# Side-chain replacements in a nanobody against SecB

The target is the protein export chaperone SecB from Alteromonadales.

Target sequence: MDRWNNLKSHFEQDDSLRDIIVTSESRDSWELFFAALQSAEYSHAFTHGGNIATLPDSIDSIWKLQNDAPTLLSVQVGELLVNCHFFKSYEIEFDIDPKDINSKTDFVVLFNFLSWLNKSIKSSVVLTHENSREEVILSIE

Starting nanobody, with each chain numbered sequentially as shown: QLQLVESGGGLVQAGGSMRLSCAASRNIADDIVGWHRQAPGKQRELVAKITVVGPSYADSVKGRFTISRDNTKNTVYLQMNSLKVEDTAVYYCAAKPPRTTLDYWGQGTQVTVSS

Folding the sequences together gives this model.
Amino acid sequence: MDRWNNLKSHFEQDDSLRDIIVTSESRDSWELFFAALQSAEYSHAFTHGGNIATLPDSIDSIWKLQNDAPTLLSVQVGELLVNCHFFKSYEIEFDIDPKDINSKTDFVVLFNFLSWLNKSIKSSVVLTHENSREEVILSIE
Amino acid sequence: QLQLVESGGGLVQAGGSMRLSCAASRNIADDIVGWHRQAPGKQRELVAKITVVGPSYADSVKGRFTISRDNTKNTVYLQMNSLKVEDTAVYYCAAKPPRTTLDYWGQGTQVTVSS
Repeated sequence: MDRWNNLKSHFEQDDSLRDIIVTSESRDSWELFFAALQSAEYSHAFTHGGNIATLPDSIDSIWKLQNDAPTLLSVQVGELLVNCHFFKSYEIEFDIDPKDINSKTDFVVLFNFLSWLNKSIKSSVVLTHENSREEVILSIE
Repeated sequence: QLQLVESGGGLVQAGGSMRLSCAASRNIADDIVGWHRQAPGKQRELVAKITVVGPSYADSVKGRFTISRDNTKNTVYLQMNSLKVEDTAVYYCAAKPPRTTLDYWGQGTQVTVSS
């Protein structure tokens, strides 16, 4: 049985998002992610206070920007917009809207992004229900 | 709370052009903003979408419609060129803030394309 058929119920709309969590043993994960994103074919945009800005090369620089206005990194993954948030040193967190995952093709695009994260950051990647670390949909170790 | 107000609709001859505006009550630069339309007896369909990464379009309007935004005016536009009778519909603006699945909708503006 293919992976999409086993997991597709997790993407049914329930008024909640889905979280992607990359947990690392070091702060280097942010720098690895930023470097990988710079060389990747994924279109992305960074905003500060609702204005397009250059993505800094360090998490510390982003936190300084957050002192006076919100920051957001948006990554286009096929038809899926993946939003990255800057909450913690040892964890990279994204969210997605499950209404954008409607087919095996959509799921494969998502899975390839998760795999790319795992390889690029050299860290485990977990897809969960919103704010629910215990409700794991998929893990790539 | 977000309020959206569409304007610019009306009657236009086939082959003509029209520009719709969607004015927001707050900054929507980080929102996913879309134009949808609903023709009589049909389901509402996404026509064009703009995010911080860029615009995208339904196949039926590619090359004819352009979505854009002016963040200093909290406004999103839909430029509609080479209009066809099948473009006749009520056009709705919708915005989805980051970190939510909730869409906010305007009241709609009628576009009628006559032959």

All structures here are computer models, and every effect on binding is predicted from them rather than measured.

## 1. D30S/V52L

In the starting binder, Asp30 of CDR1 hydrogen-bonds to target Thr47 and rests against Leu72, while Val52 of CDR2 lies on target Ala45 and Thr47. The variant ranks worse, so the starting design remains the incumbent.

Ser30 loses the hydrogen bond and only grazes the target. Leu52 trades target Ala45 for Ser74, and binder Val53 picks up target Gln76. Serine may be too short to hold Thr47, but the larger leucine could also be responsible.

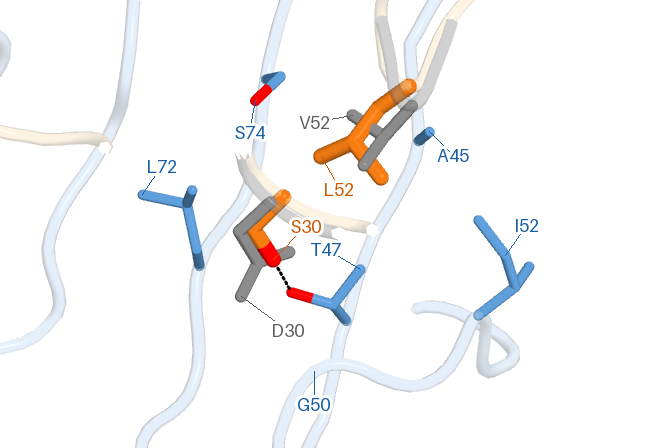
D30S/V52L, with old side chains in gray, new ones in orange, and target residues including Ala45, Thr47, Leu72 and Ser74 in blue. Each close-up shows one of several predicted models, with close polar atoms joined by dashes; a bond that most other predictions lack is treated as absent in the text.

## 2. N27M/A29R

Both replacements fall in CDR1, where Asn27 skims the target's Gly49–Gly50 loop and Ala29 sits against Gly50. Together they are predicted to diminish binding greatly.

No reliable pose emerges, so there are no new contacts to inspect. Arginine may not fit where a methyl group meets the target's backbone, though its effect cannot be separated from that of methionine.

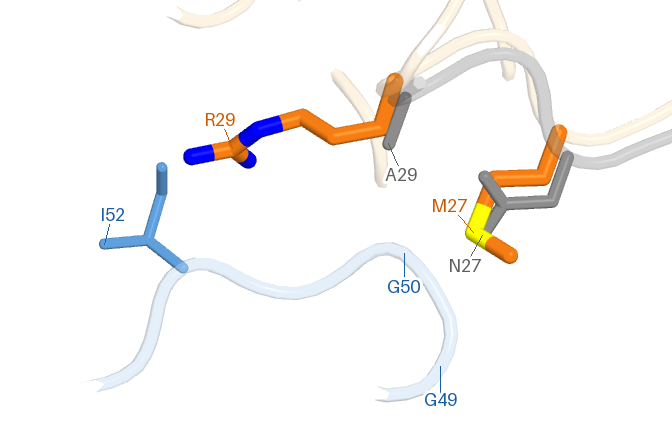
N27M/A29R beside target Gly49, Gly50 and Ile52.

## 3. S56F

Binder Ser56, in CDR2, has no consistent contact with SecB. With phenylalanine there, the design ranks worse than the incumbent.

The ring reaches target Glu79, and binder Val53 gains target Gln76. A carboxylate is a poor partner for a greasy side chain, so the extra contact may shield a charge from water while offering little in return.

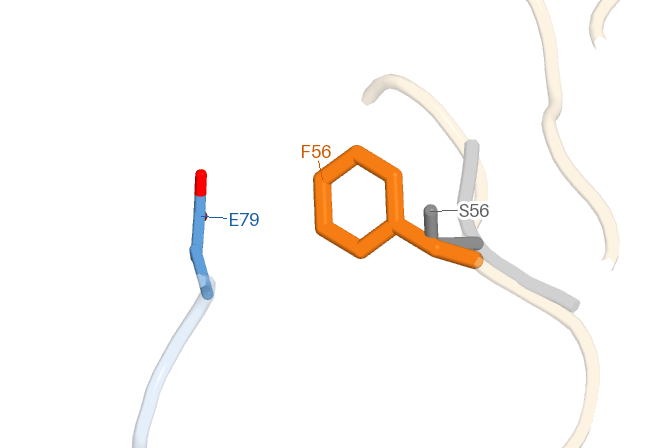
S56F next to target Glu79.

## 4. T101V

Thr101 in CDR3 lies along the target loop of Asp15, Ser16 and Leu17, and hydrogen-bonds to the Asp15 backbone. The replacement is predicted to boost binding, and this variant becomes the incumbent.

Val101 keeps the same packing partners without the hydrogen bond. Valine has nearly the shape of threonine, with a methyl in place of the hydroxyl. The likely lesson is that the bond does not repay the cost of pulling that hydroxyl out of water.

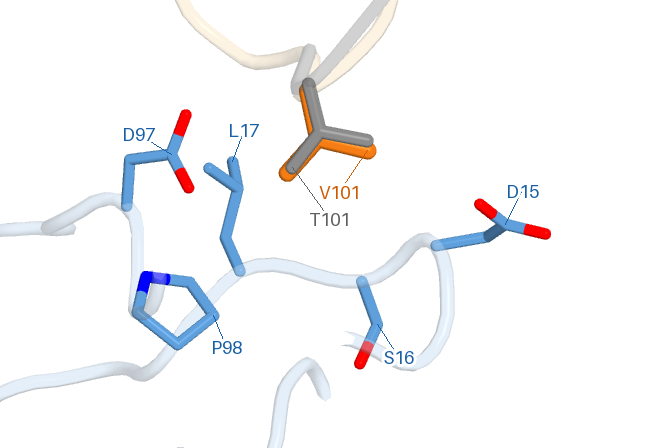
T101V with target Asp15, Ser16, Leu17, Asp97 and Pro98.

## 5. D30N

This replacement removes the charge from binder Asp30, which bonds to target Thr47 and touches Leu72. The variant ranks about level with the incumbent and is not kept.

Asn30 preserves both interactions. An amide can hydrogen-bond to a threonine hydroxyl much as a carboxylate can, so the negative charge appears dispensable.

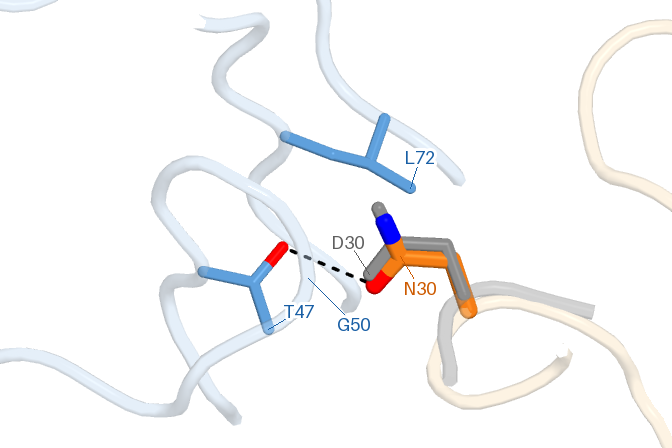
D30N near target Thr47, Gly50 and Leu72.

## 6. D30N/G54K

Binder Asp30, on target Thr47 and Leu72, again becomes asparagine, while CDR2's Gly54, which has no stable partner, becomes lysine. The pair ranks better, and both replacements enter the incumbent.

Lys54 lies against target Gln76 and forms a salt bridge with Glu79. Asn30 keeps its interactions and adds packing against target Thr47. Nearby, binder Val53 gains target Gln76 and binder Val52 loses Thr47. Since D30N alone makes little difference on the same background, the gain probably comes from lysine reaching an acidic group that glycine cannot.

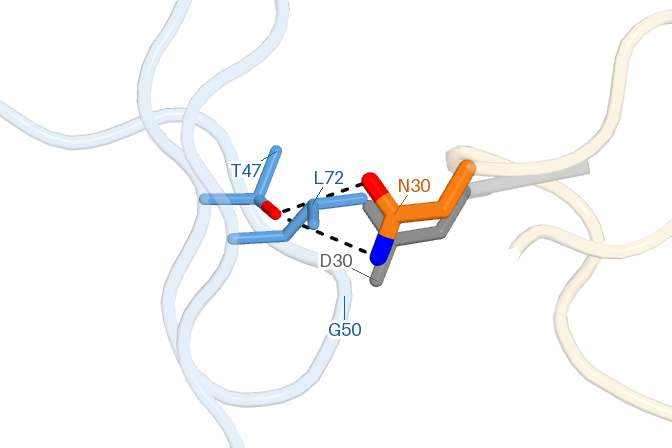
The D30N replacement of this pair, with target Thr47, Gly50 and Leu72.

## 7. A29R/R99Y

In the incumbent, Ala29 only brushes target Gly50, and Arg99 of CDR3 leans on target His85 and Phe87. This variant ranks far worse.

It cannot be placed on SecB with confidence. Both variants so far with A29R end this way, which casts suspicion on a bulky residue there. Neither isolates it, however, and exchanging flexible, charged Arg99 for a rigid ring could also be costly.

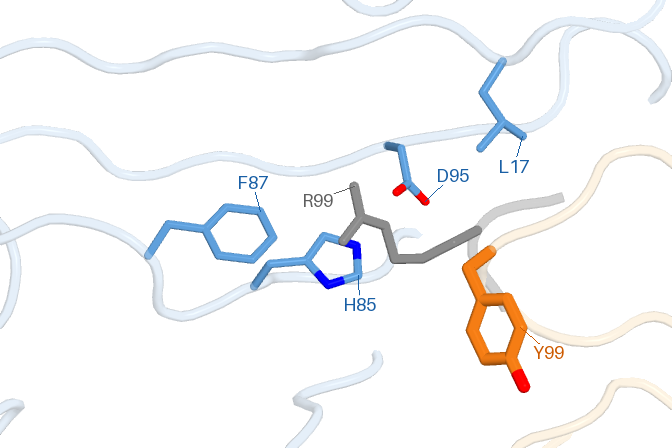
R99Y, with the variant overlaid on the earlier design's pose, near target Leu17, His85, Phe87 and Asp95.

## 8. R99K/D103T

Two CDR3 residues change: Arg99, which contacts target His85 and Phe87, and Asp103, which forms a salt bridge with target Lys99. The replacements are predicted to diminish binding sharply.

The binder's new lysine keeps His85 and pairs with target Asp95, but leaves Phe87. Thr103 makes no lasting contact. Neither the new bridge nor the loss of a like-charge approach between binder Lys96 and target Lys99 compensates. The Asp103 bridge, arginine's broad contact with the aromatic rings, or both seem to matter more.

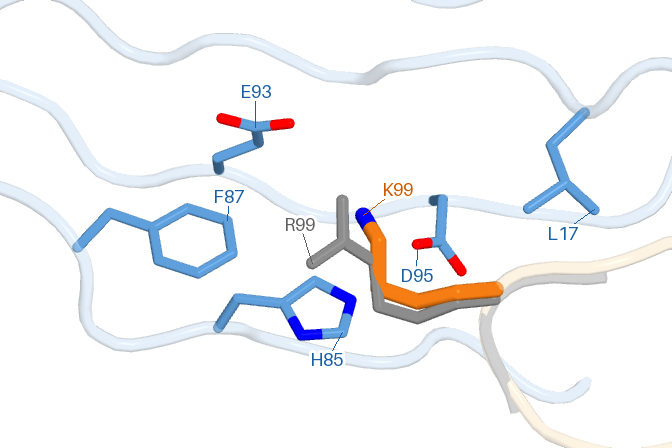
R99K among target residues including His85, Phe87 and Asp95.

## 9. K96D

Binder Lys96, in CDR3, forms a salt bridge with target Asp97 but also sits near the positive charge of target Lys99. Reversing its charge gives a design that ranks far worse.

The modelling finds no dependable pose. Aspartate would presumably turn the attraction to Asp97 into repulsion, which suggests that the original bridge outweighs the unfavorable lysine neighbor.

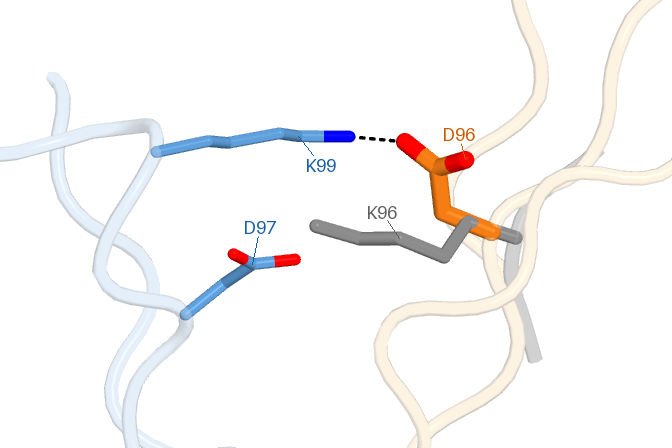
K96D beside target Asp97 and Lys99.

## 10. V53S/R99E

Val53 in CDR2 nestles among target Ser43, His44, Ser74 and Gln76, while binder Arg99 covers target His85 and Phe87. Replacing both is predicted to diminish binding severely.

The placement of this variant is uncertain. Serine would give up nonpolar packing on the target's strands, and glutamate would bring a negative charge near target Asp95. Either could account for the result.

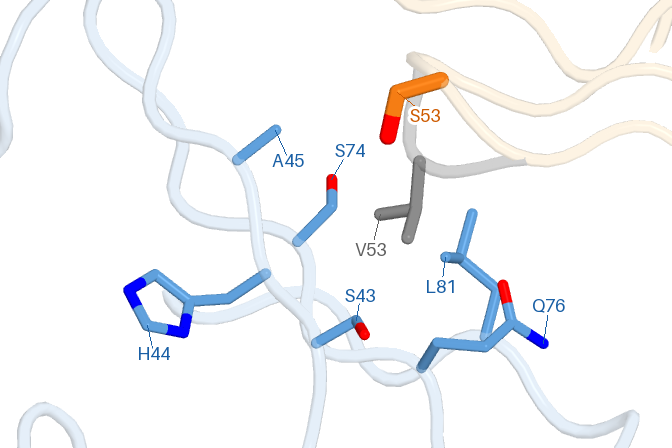
V53S, with the variant superimposed on the earlier design's pose, near target residues including Ser43, His44, Ser74 and Gln76.

## 11. I32T/V52L

Ile32 of CDR1 touches target Leu81, and the incumbent's Val52 sits on target Ala45 and Ile52. The variant ranks far worse.

Thr32 hardly reaches Leu81. Leu52 keeps target Ala45 but exchanges Ile52 for Thr47 and Ser74, and binder Lys96 is no longer close to target Lys99. V52L has now appeared in two poorer designs, so leucine may fit these strands less well than compact valine. A polar threonine facing Leu81 may also contribute.

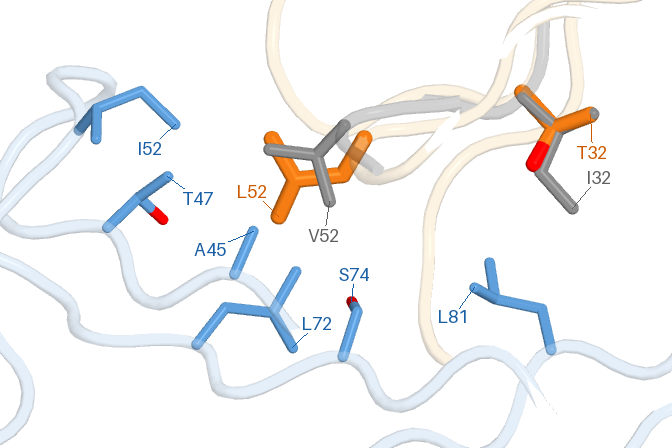
I32T/V52L with target residues including Ala45, Thr47, Ile52, Ser74 and Leu81.

## 12. N27Q/V53A

Binder Asn27 makes only glancing contact with target Gly50, whereas binder Val53 engages target Ser43, His44, Ser74 and Gln76. This pair is predicted to diminish binding by a wide margin.

Gln27 stays peripheral. Ala53 retains only Gln76, and binder Lys54 loses its bridge to target Glu79. The contacts point toward V53A, without isolating it: valine may both fill this patch and position the neighboring lysine.

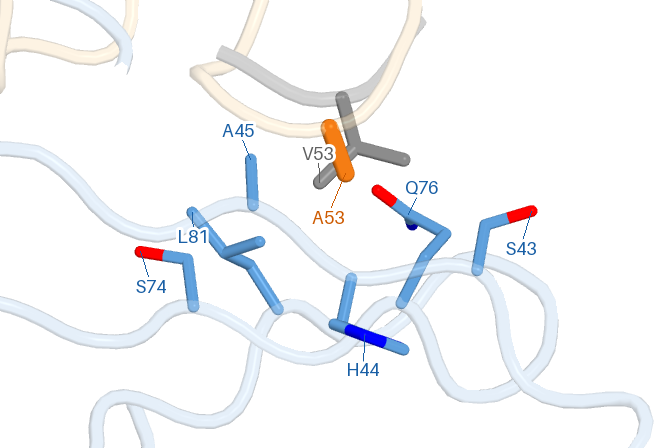
V53A against target residues including Ser43, His44, Ser74 and Gln76.

## 13. T100I

Thr100 in CDR3 just grazes target Leu17. With isoleucine as the sole replacement, the design ranks far worse.

Ile100 touches Leu17 just as lightly, and binder Lys96 is no longer near target Lys99. These contacts do not explain the drop. An effect on the shape of CDR3 is possible, but that is conjecture.

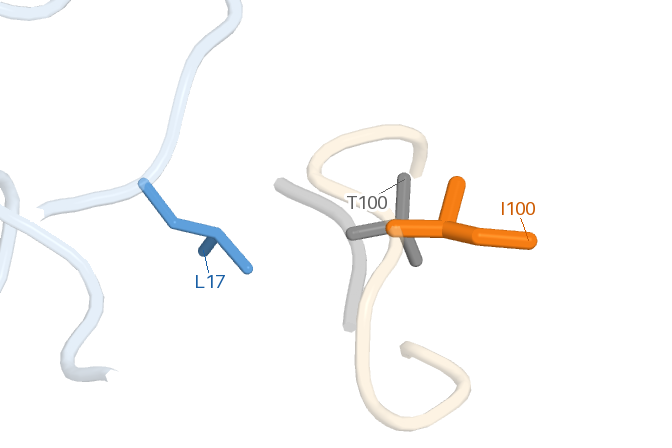
T100I next to target Leu17.

## 14. V52W/K54Y

Aromatic residues replace binder Val52, which rests on target Ala45 and Ile52, and binder Lys54, which contacts target Gln76 and bridges to Glu79. The combination is predicted to diminish binding greatly.

No convincing complex results. Tryptophan may be too large for the space valine occupies, and tyrosine cannot supply the charge that pairs with Glu79.

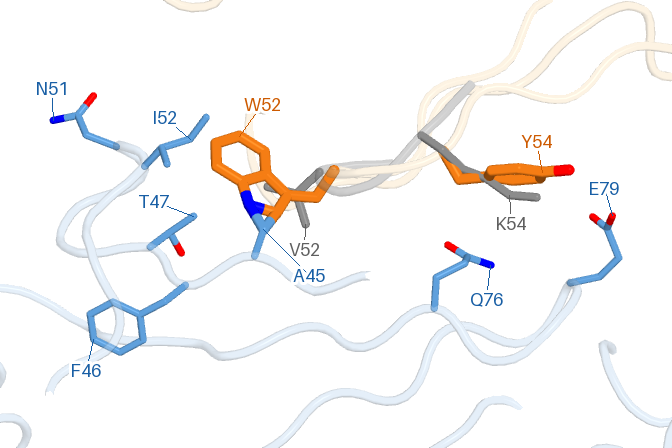
V52W/K54Y with target residues including Ala45, Ile52, Gln76 and Glu79.

## 15. I32V/P55T

Binder Ile32 contacts target Leu81, while Pro55 in CDR2 has no regular partner on SecB. The variant ranks better and takes over as the incumbent, with both replacements.

Val32 only skims Leu81, and Thr55 likewise finds no regular partner. Binder Val53 gains target Ala45 and gives up Ser43. The direct contacts offer no clear explanation. Removing proline might let CDR2 settle differently, or valine might sit better within the nanobody, but neither replacement is tested alone.

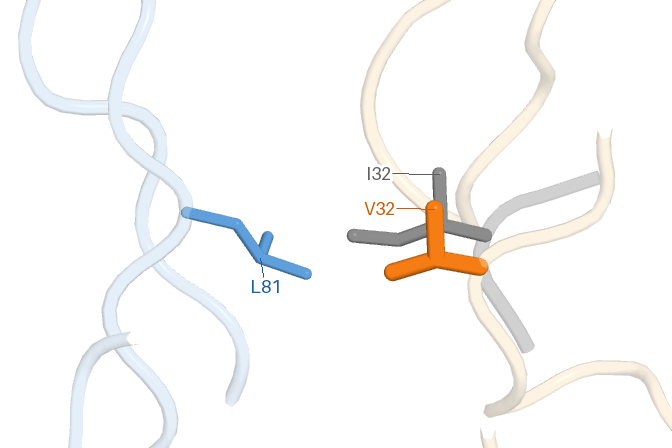
I32V beside target Leu81.

## 16. V52F/V101Y

Two binder valines become aromatic: Val52, on target Ala45 and Ile52, and Val101, on target Asp15, Ser16 and Leu17. Against the new incumbent, the result ranks far worse.

Phe52 swaps target Ile52 for Thr47, and Tyr101 loses Leu17. Binder Arg99 gains a hydrogen bond to target His85 and a salt bridge with Asp95, and binder Lys96 is clear of target Lys99. Those apparent gains are not enough, perhaps because one or both rings fit poorly where valine meets an aliphatic partner.

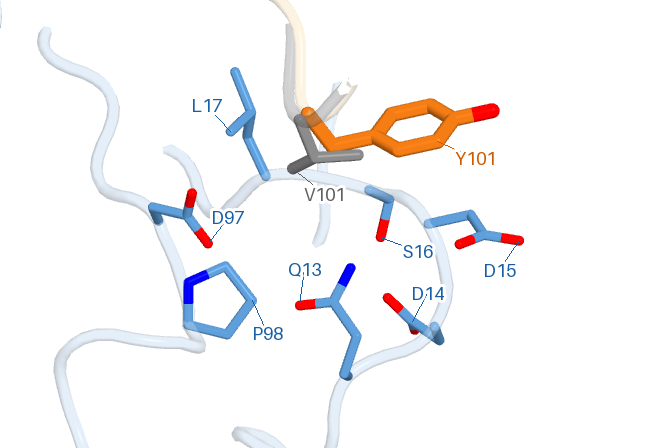
V101Y along target residues including Asp15, Ser16 and Leu17.

## 17. K54N/T100V

Binder Lys54 lies on target Gln76 and pairs with Glu79, and binder Thr100 lightly touches target Leu17. The replacements are predicted to diminish binding, and the incumbent stays.

Asn54 keeps Gln76 but lacks the salt bridge, while Val100 remains marginal. Binder Val53 returns from target Ala45 to Ser43, and binder Lys96 loses its proximity to target Lys99. The missing bridge is a plausible cause, although T100I shows that position 100 is sensitive by itself.

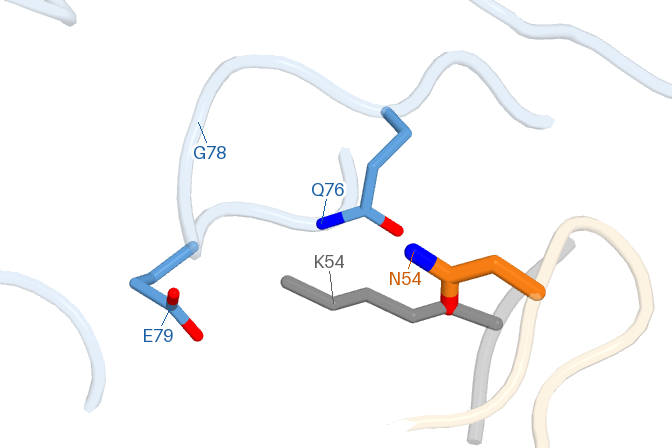
K54N near target Gln76, Gly78 and Glu79.

## 18. K54E/T100P

Binder Lys54, the partner of target Gln76 and Glu79, now becomes acidic, and binder Thr100, at the edge of target Leu17, becomes proline. This variant ranks far worse.

Glu54 touches and hydrogen-bonds to Gln76 but cannot bridge to Glu79. Pro100 has no persistent contact, and binder Val53 again trades target Ala45 for Ser43. An acid near Glu79 and a proline constraining CDR3 are both likely liabilities, and their effects cannot be separated.

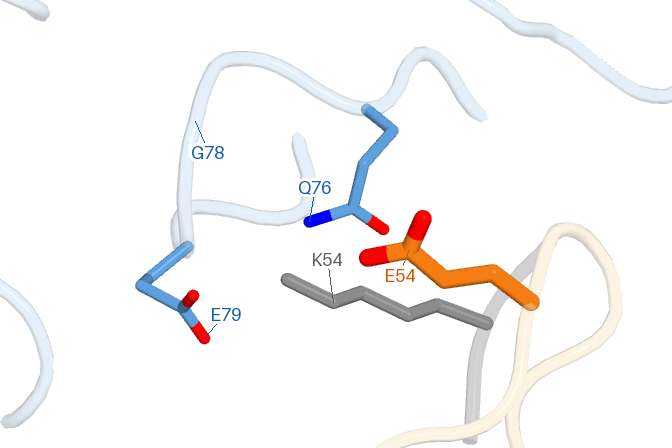
K54E near target Gln76, Gly78 and Glu79.

## The final design and what SecB favors

The best design is variant 15, which carries D30N/I32V/G54K/P55T/T101V. It ranks far better than the start, and its interface is predicted with confidence.

Final sequence: QLQLVESGGGLVQAGGSMRLSCAASRNIANDVVGWHRQAPGKQRELVAKITVVKTSYADSVKGRFTISRDNTKNTVYLQMNSLKVEDTAVYYCAAKPPRTVLDYWGQGTQVTVSS

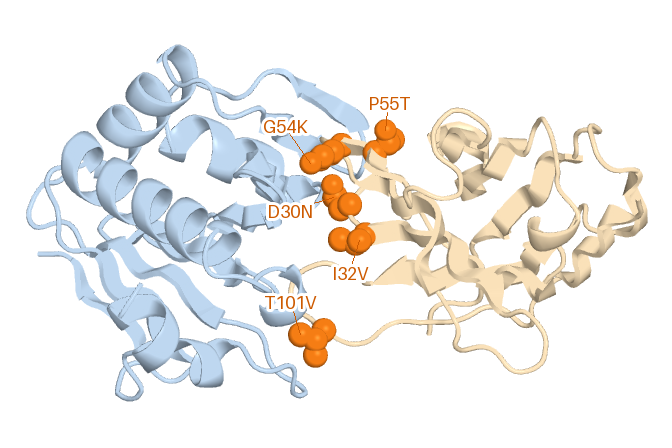
The whole final complex, with the target in pale blue, the binder in pale orange and side chains that differ from the start as orange spheres.

The predictions favor compact nonpolar side chains at the binder's main packing sites: Val52 on target Ala45 and Ile52, Val53 on target His44, Ala45, Ser74 and Gln76, and Val101 on the target's Asp15–Leu17 loop. Binder Thr51 and Pro98 also contact target Leu81 and Leu72, respectively, but are never varied.

They also favor complementary charges, with binder Lys54 facing target Glu79, binder Lys96 facing target Asp97, and binder Asp103 facing target Lys99. Binder position 30 accepts either asparagine or aspartate to hydrogen-bond with target Thr47. The best-ranked designs keep a small Ala29 by target Gly50, Arg99 on target His85, and Thr100 despite its slight contact.

The clearest things to avoid, from single replacements in the binder, are aspartate at 96, isoleucine at 100 and phenylalanine at 56. With less certainty, because the evidence comes from pairs, the predictions also disfavor bulk at 29, 52 or 101, a smaller residue at 53, replacing Arg99, and giving up the salt bridges at 54 or 103.